Editing a minibinder against a Methylobacterium Hpt domain

Let us begin with a leucine. It sits near the end of a helix in our target, an Hpt domain-containing protein from Methylobacterium, and it offers a partner two things at once: a greasy side chain to cover and a backbone open to hydrogen bonding.

Here is the target sequence, which may be one domain of the protein: MADWPKDLDRTTHDQVTNLLGAMHARPLLLMLRGLAADLAGNTDGSLVGPDGLASIHRLKSEAGLMGFARLSAACGAFDDVHAGHGPAGSAIPELRSAIASALLIMDDLTGPADLGQASR

And here is the starting design, a minibinder of 65 residues: MNEKNKSPAIDYMIEVLKENAKEKDKERFYFLLNIMLKEVRKQGEFYKPYEEELEKIEKEFKESQ

Computed backbone of the complex, before any changes:
């Protein structure tokens, strides 16, 4: 997983994490990962409910802040379809794919549980 | 703002922004502020209270300079 230009805007991610420093960037990545993982576990019906939609709004912004451009765009597309009273299910496959990809990237960025490789 | 609109990550970044302001680190303050405002404004009314909080923080920083 050397380069993910569509999934991670590396310029934005590096600028934000360098600004924050490792001490602040790691808790933020773990918070983002937790939200993404919770949404990955939601059923399609749960995603279109008020709690799911609120979580998708949060995920859109938090992913954008950390440079996860594809995930942020997928959240936005889901929200746009729902706001237009379109079939929200049409946006769910890309949303799930973007979430799965982002979780893999976040795991790589935070490192293995007992090794702490992310410092580099 | 209702509880469903709260973002623990944005709350955390606001605390970092306030630390940058106390340290008078203008470059770090404005870089983070501008990224946050850009993302928060994309959400319109959903994050209006965060937009207002960030604008207040900027105003207070400018007045302290």
């Amino acid at each position: 997983m050397a380069d993910w230009p569509k999934d991670l805007d590396r310029t934005t991610h590096d600028q934000v994490t360098n600004l924050l420093g490792a001490m602040h960037a790691r808790p933020l990545l773990l918070m983002l990962r937790g939200l993404a993982a919770d949404l990955a576990g939601n059923t399609d019906g749960s995603l279109v409910g008020p709690d799911g939609l609120a979580s998708i709004h949060r995920l859109k912004s938090e992913a954008g802040l950390m440079g996860f451009a594809r995930l942020s765009a997928a959240c936005g597309a889901f929200d746009d379809v729902h706001a237009g009273h379109g079939p929200a299910g049409s946006a769910i496959p890309e949303l799930r794919s973007a979430i799965a990809s982002a979780l893999l990237i976040m795991d790589d960025l935070t490192g293995p549980a007992d090794l702490g490789q992310a410092s580099r | 703002m209702n509880e469903k609109n709260k973002s623990p990550a944005i709350d955390y970044m606001i605390e970092v922004l306030k630390e940058n302001a106390k340290e008078k680190d203008k470059e770090r303050f404005y870089f983070l502020l501008n990224i946050m405002l850009k993302e928060v404004r994309k959400q319109g009314e959903f994050y209006k209270p965060y937009e207002e909080e960030l604008e207040k923080i900027e105003k207070e920083f400018k007045e302290s300079q």

Every structure and outcome here is computed rather than measured, with effects judged by comparing predicted interfaces.

Our leucine is target L19. Along with V16, L20, L28, M31, L65 and M66, it makes up the oily side of the site, while H24, D51, H57, R58, S61 and E62 supply polar groups. The binder meets them with an opening loop and three helices. Each variant is made from the best design so far, the current lead, and compared with it.

We start with K to R at position 6, in the opening loop, and A to M at position 9, in the first helix. By the model, this variant is more likely to bind. Binder K6 only grazed target R58, whereas R6 makes a backbone hydrogen bond to it. Binder A9 rested against target E62 alone, but the long, flexible methionine also reaches L28, L32, L65 and M66. Filling that oily hollow is a plausible source of the gain, though we cannot separate the two edits. Both are carried forward.

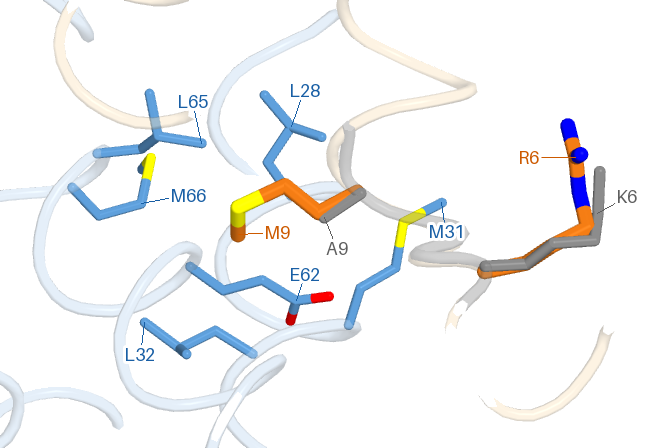
A to M at position 9 and K to R at position 6, with old side chains in gray, new ones in orange, and target L28, M31, L32, E62, L65 and M66 in blue. Each close-up shows one of several predicted models, with close polar atoms joined by dashes; the text goes by what most predictions agree on, which may be fewer bonds.

Next comes R to D at position 6. The model finds this variant far less likely to bind. The backbone hydrogen bond to target R58 survives, but binder M9 loses touch with target L32 and L65. An acid near an arginine might sound attractive, yet it seems to disturb how the neighboring helix sits. We keep R6.

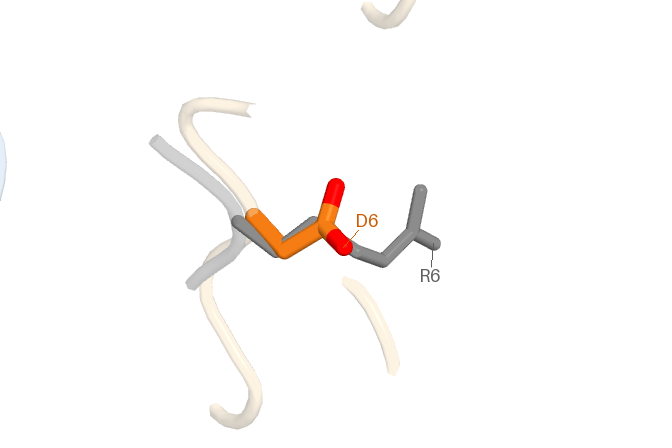
R to D at position 6, with no target residue near enough to be drawn.

Now take Q to A at position 43, in the second helix. Binding becomes more likely, by the model. The glutamine made hydrogen bonds to target S61 and the backbone of H57, and alanine hardly reaches either. Elsewhere, binder Y12 gains packing and a backbone hydrogen bond at target L20, and binder P8 meets target M31, though some other packing is lost. Perhaps the glutamine's bonds did not repay the cost of fitting it in. This variant becomes the current lead.

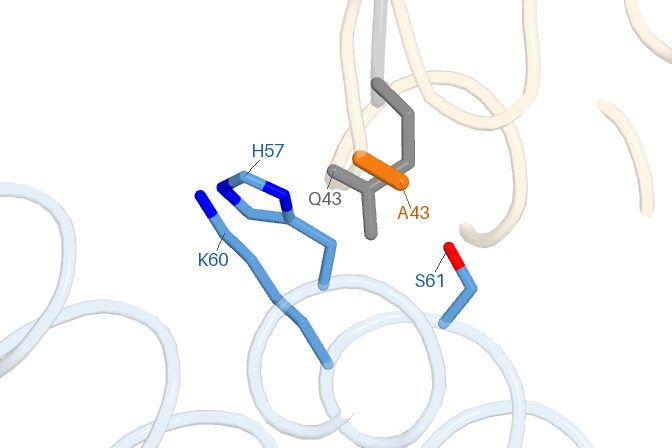
Q to A at position 43, beside target H57, K60 and S61.

What about L to V at position 33, also in the second helix? The model rates it less likely to bind. Neither side chain has a lasting contact with the target, although binder M13 comes away from target L20. The contacts do little to explain this result, and the current lead stands.

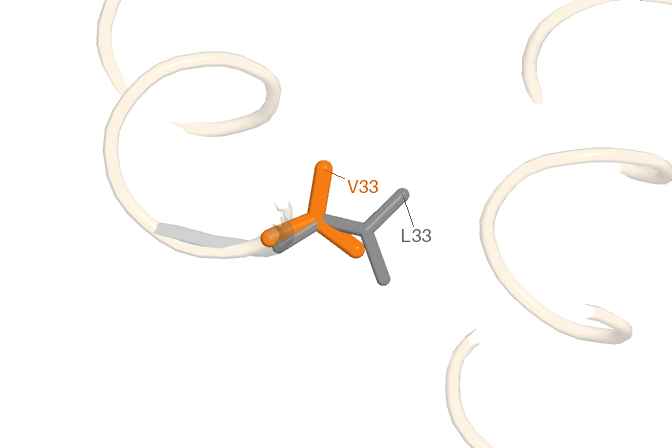
L to V at position 33, where no target residue lies close enough to show.

On the same helix, we pair F to Q at position 31 with K to D at position 38. This variant is less likely to bind, by the model. Binder F31 lay across target Q15 and L19, and glutamine keeps only L19. Position 38 stays clear of the target either way. Losing an aromatic cover for our leucine could be the cost, but contacts along the first helix also rearrange. Neither edit is kept here.

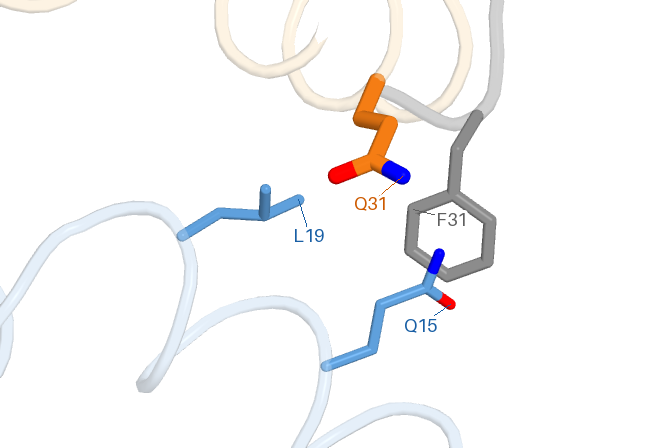
F to Q at position 31, with target Q15 and L19.

Consider S to Y at position 7 together with M to F at position 13. In the model, binding is far less likely. Binder S7, in the loop, made a hydrogen bond to target E62, and tyrosine gives that up to lean on R58. Binder F13 touches more of the oily surface than methionine did, but binder M9 and I10 both lose target L65. The rigid ring may crowd out its neighbors, or the missing hydrogen bond may matter more. We set both edits aside.

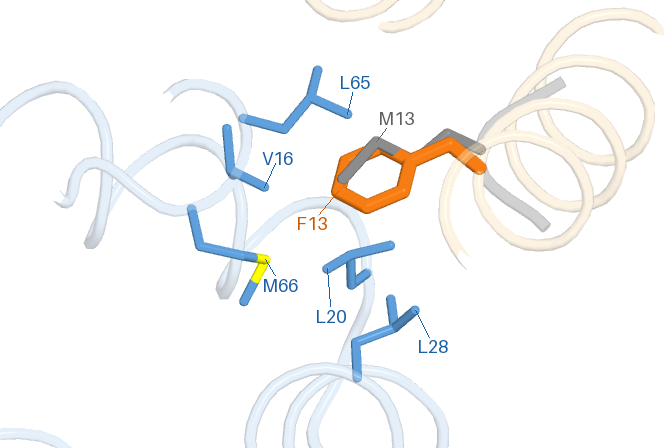
M to F at position 13, among target V16, L20, L28, L65 and M66.

The next variant combines S to I at position 7, F to P at position 31, V to E at position 40 and A to K at position 43. It is far less likely to bind, according to the model. Binder E40 gains hydrogen bonds to target H57 and S61, and binder K43 forms a salt bridge with target D79. But I7 cannot make the serine's bond to target E62, P31 lets go of target Q15 and L19, and the whole binder shifts. Proline tends to break helices, which may contribute. The current lead is unchanged.

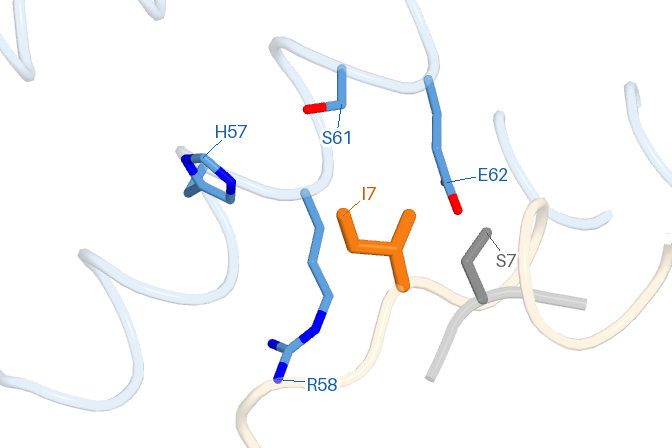
S to I at position 7, near target H57, R58, S61 and E62.

Then we have P to Q at position 8, L to Q at position 32, V to A at position 40 and F to Y at position 46. The model makes this one far less likely to bind. It cannot place the binder with any confidence, so we have no new contacts to read. In the current lead, binder P8 touches target M31, binder L32 covers target L19, and binder F46 lies against target A54, H57 and R58. Making those positions more polar may be the trouble, but no single edit can be blamed, and none is kept.

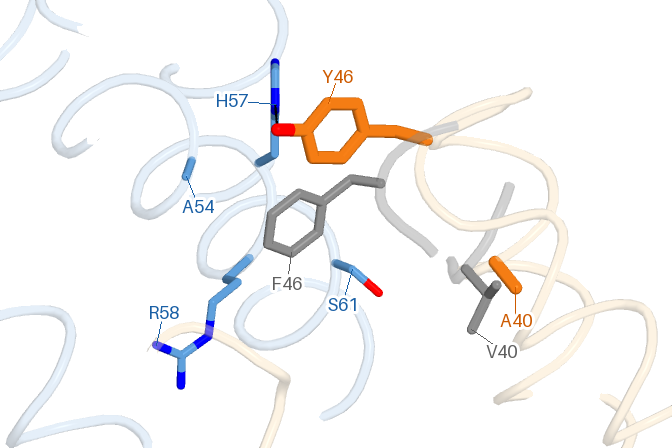
F to Y at position 46 and V to A at position 40, with target A54, H57, R58 and S61.

Now try Y to V at position 12, M to V at position 13, F to L at position 31 and F to W at position 46. The predicted result is a design less likely to bind. Binder V12 still touches target H24 and L28, but lacks the tyrosine's hydrogen bonds to H24 and the L20 backbone. Binder V13 scarcely reaches target L20 and L65. Binder L31 keeps the phenylalanine's partners, while W46 loses target R58. The shortened side chains on the first helix are reasonable suspects. We stay with the current lead.

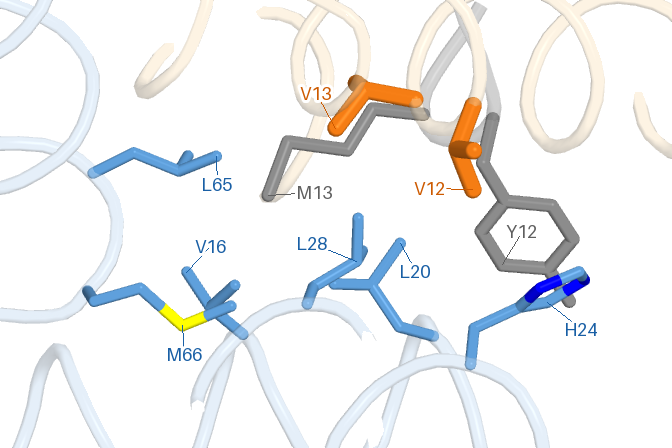
Y to V at position 12 and M to V at position 13, facing target V16, L20, H24, L28, L65 and M66.

Here is F to Q at position 31 on its own. By the model, it is far less likely to bind. The glutamine only brushes target Q15 and L19, where the ring sat snugly. In this background, then, the ring's packing appears to matter, and F31 stays.

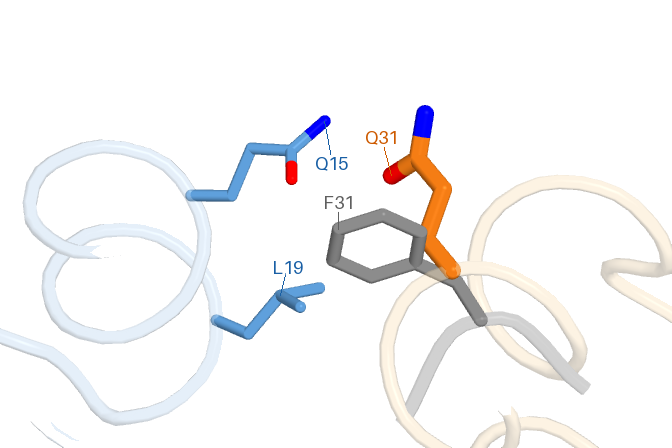
The single edit F to Q at position 31, next to target Q15 and L19.

Now combine F to Q at position 31, L to V at position 33, K to D at position 38 and E to K at position 58, in the third helix. This variant is more likely to bind, by the model. Binder Q31 rests on target L19, and the other edited residues make no lasting contact. Binder M9 and Y12 settle onto target M31, and Y12 adds target P27 while giving up its bond to the L20 backbone. Three of these edits fared poorly before, so it is tempting to credit binder K58. But we never see that edit alone, and the contacts do not explain the reversal. All four go into the current lead.

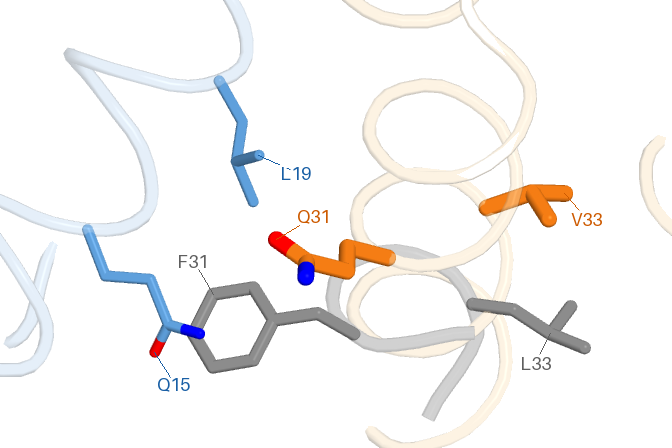
F to Q at position 31 and L to V at position 33, with target Q15 and L19.

From there, we make S to W at position 7 and Y to V at position 12. Modelled binding becomes far less likely. Tryptophan spreads over target S61, E62 and L65 but loses the hydrogen bond to E62. Valine keeps only target L28, where tyrosine also covered H24, P27 and M31 and bonded to H24. Either loss could account for the drop, and both edits are discarded.

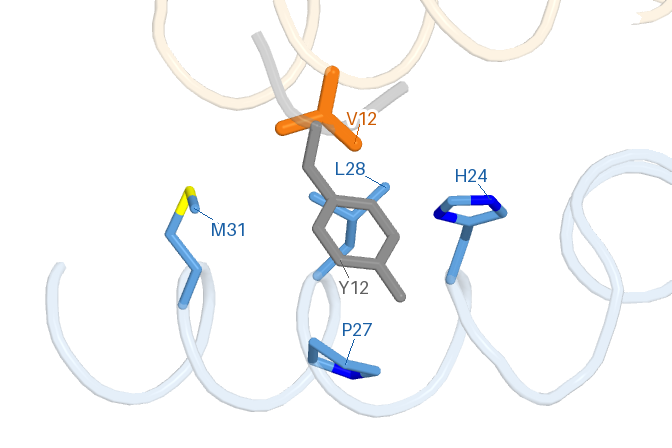
Y to V at position 12, opposite target H24, P27, L28 and M31.

Next are P to E at position 8 and R to G at position 28. The model judges the pair less likely to bind. Binder E8 gains packing against target M31. Binder R28, in the second helix, lay along target L19 and made hydrogen bonds to the backbone of L19 and L20, nearly all of which glycine gives up. Arginine suits the free carbonyls at a helix end, so its removal is the likelier cause. The current lead remains.

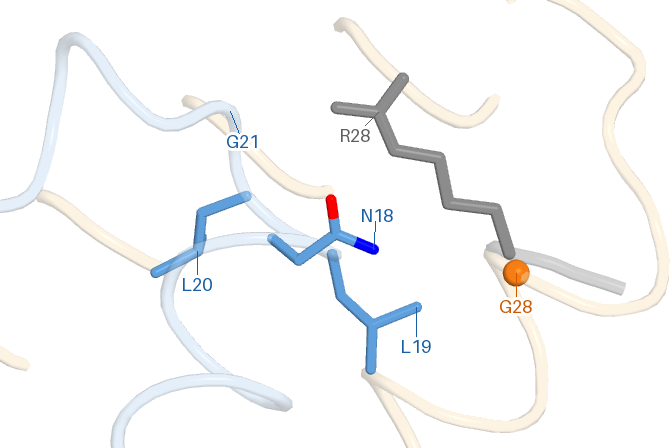
R to G at position 28, by target N18, L19, L20 and G21.

Over in the third helix, take F to S at position 46. This leaves the design far less likely to bind, by the model. The ring spanned target A54, H57 and R58, whereas serine reaches only H57, albeit with a hydrogen bond. The salt bridge from binder K4 to target D51 also disappears. Polar as this patch looks, it seems to prefer a broad ring against its histidine and the stem of its arginine. We keep F46.

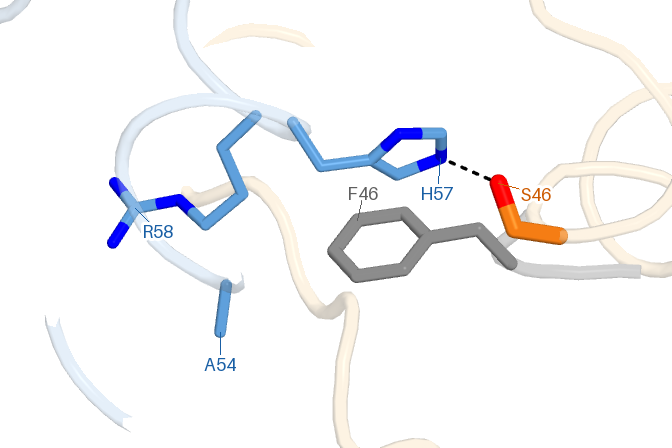
F to S at position 46, against target A54, H57 and R58.

Another variant has K to M at position 4 and R to K at position 28. The prediction is that it is far less likely to bind. Methionine cannot form the salt bridge to target D51. Binder K28 keeps the positive charge and still touches target L19, but the backbone hydrogen bonds are gone, as is the one from binder N20 to L19. That suggests arginine's forked head offers more than charge, though the two edits are confounded. Neither is retained.

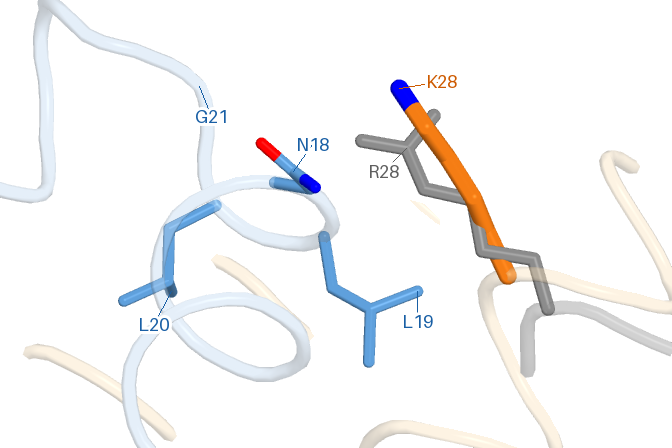
R to K at position 28, alongside target N18, L19, L20 and G21.

Now take K to F at position 4, M to N at position 9, R to P at position 28 and Q to V at position 31. By the model, binding is far less likely. Binder N9 bonds to the backbone of target L28 but loses M66, and binder V31 adds target Q15. Meanwhile F4 abandons target D51, and binder P28, N20 and L32 all lose their hold on target L19. With so much disturbed, the cost may well be shared. These edits are left behind.

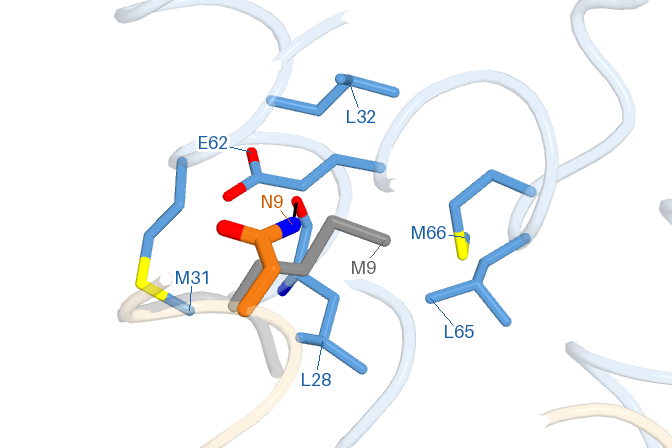
M to N at position 9, surrounded by target L28, M31, L32, E62, L65 and M66.

The best design overall therefore carries R6, M9, Q31, V33, D38, A43 and K58. The model finds it far more likely to bind than the starting design, and predicts its interface with confidence.

Its sequence is: MNEKNRSPMIDYMIEVLKENAKEKDKERFYQLVNIMLDEVRKAGEFYKPYEEELEKIKKEFKESQ

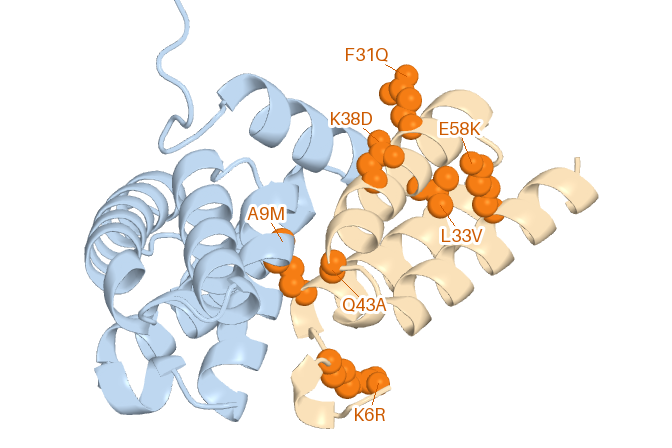
The whole final complex, with the target in pale blue, the binder in pale orange, and side chains that differ from the start as orange spheres.

So what does this target want? On the binder's first helix, the predictions favor flexible, oily methionines at positions 9 and 13, and a tyrosine at 12 that can both cover the surface and bond to target H24. Around our leucine, target L19, they favor arginine at binder position 28 for the backbone and leucine at 32 for the side chain. In the binder's loop, they favor lysine at 4 for target D51, arginine over aspartate at 6, and a small hydrogen-bonding serine at 7 for target E62. Much of this rests on grouped edits. The cleaner evidence is beside target H57, where single edits favor a small alanine at binder position 43 and a phenylalanine ring at 46.

The predictions go against proline in the second helix, bulky residues at position 7, and trading broad packing for a lone hydrogen bond. And at position 31 they favor keeping the ring, unless glutamine arrives together with its companions at 33, 38 and 58.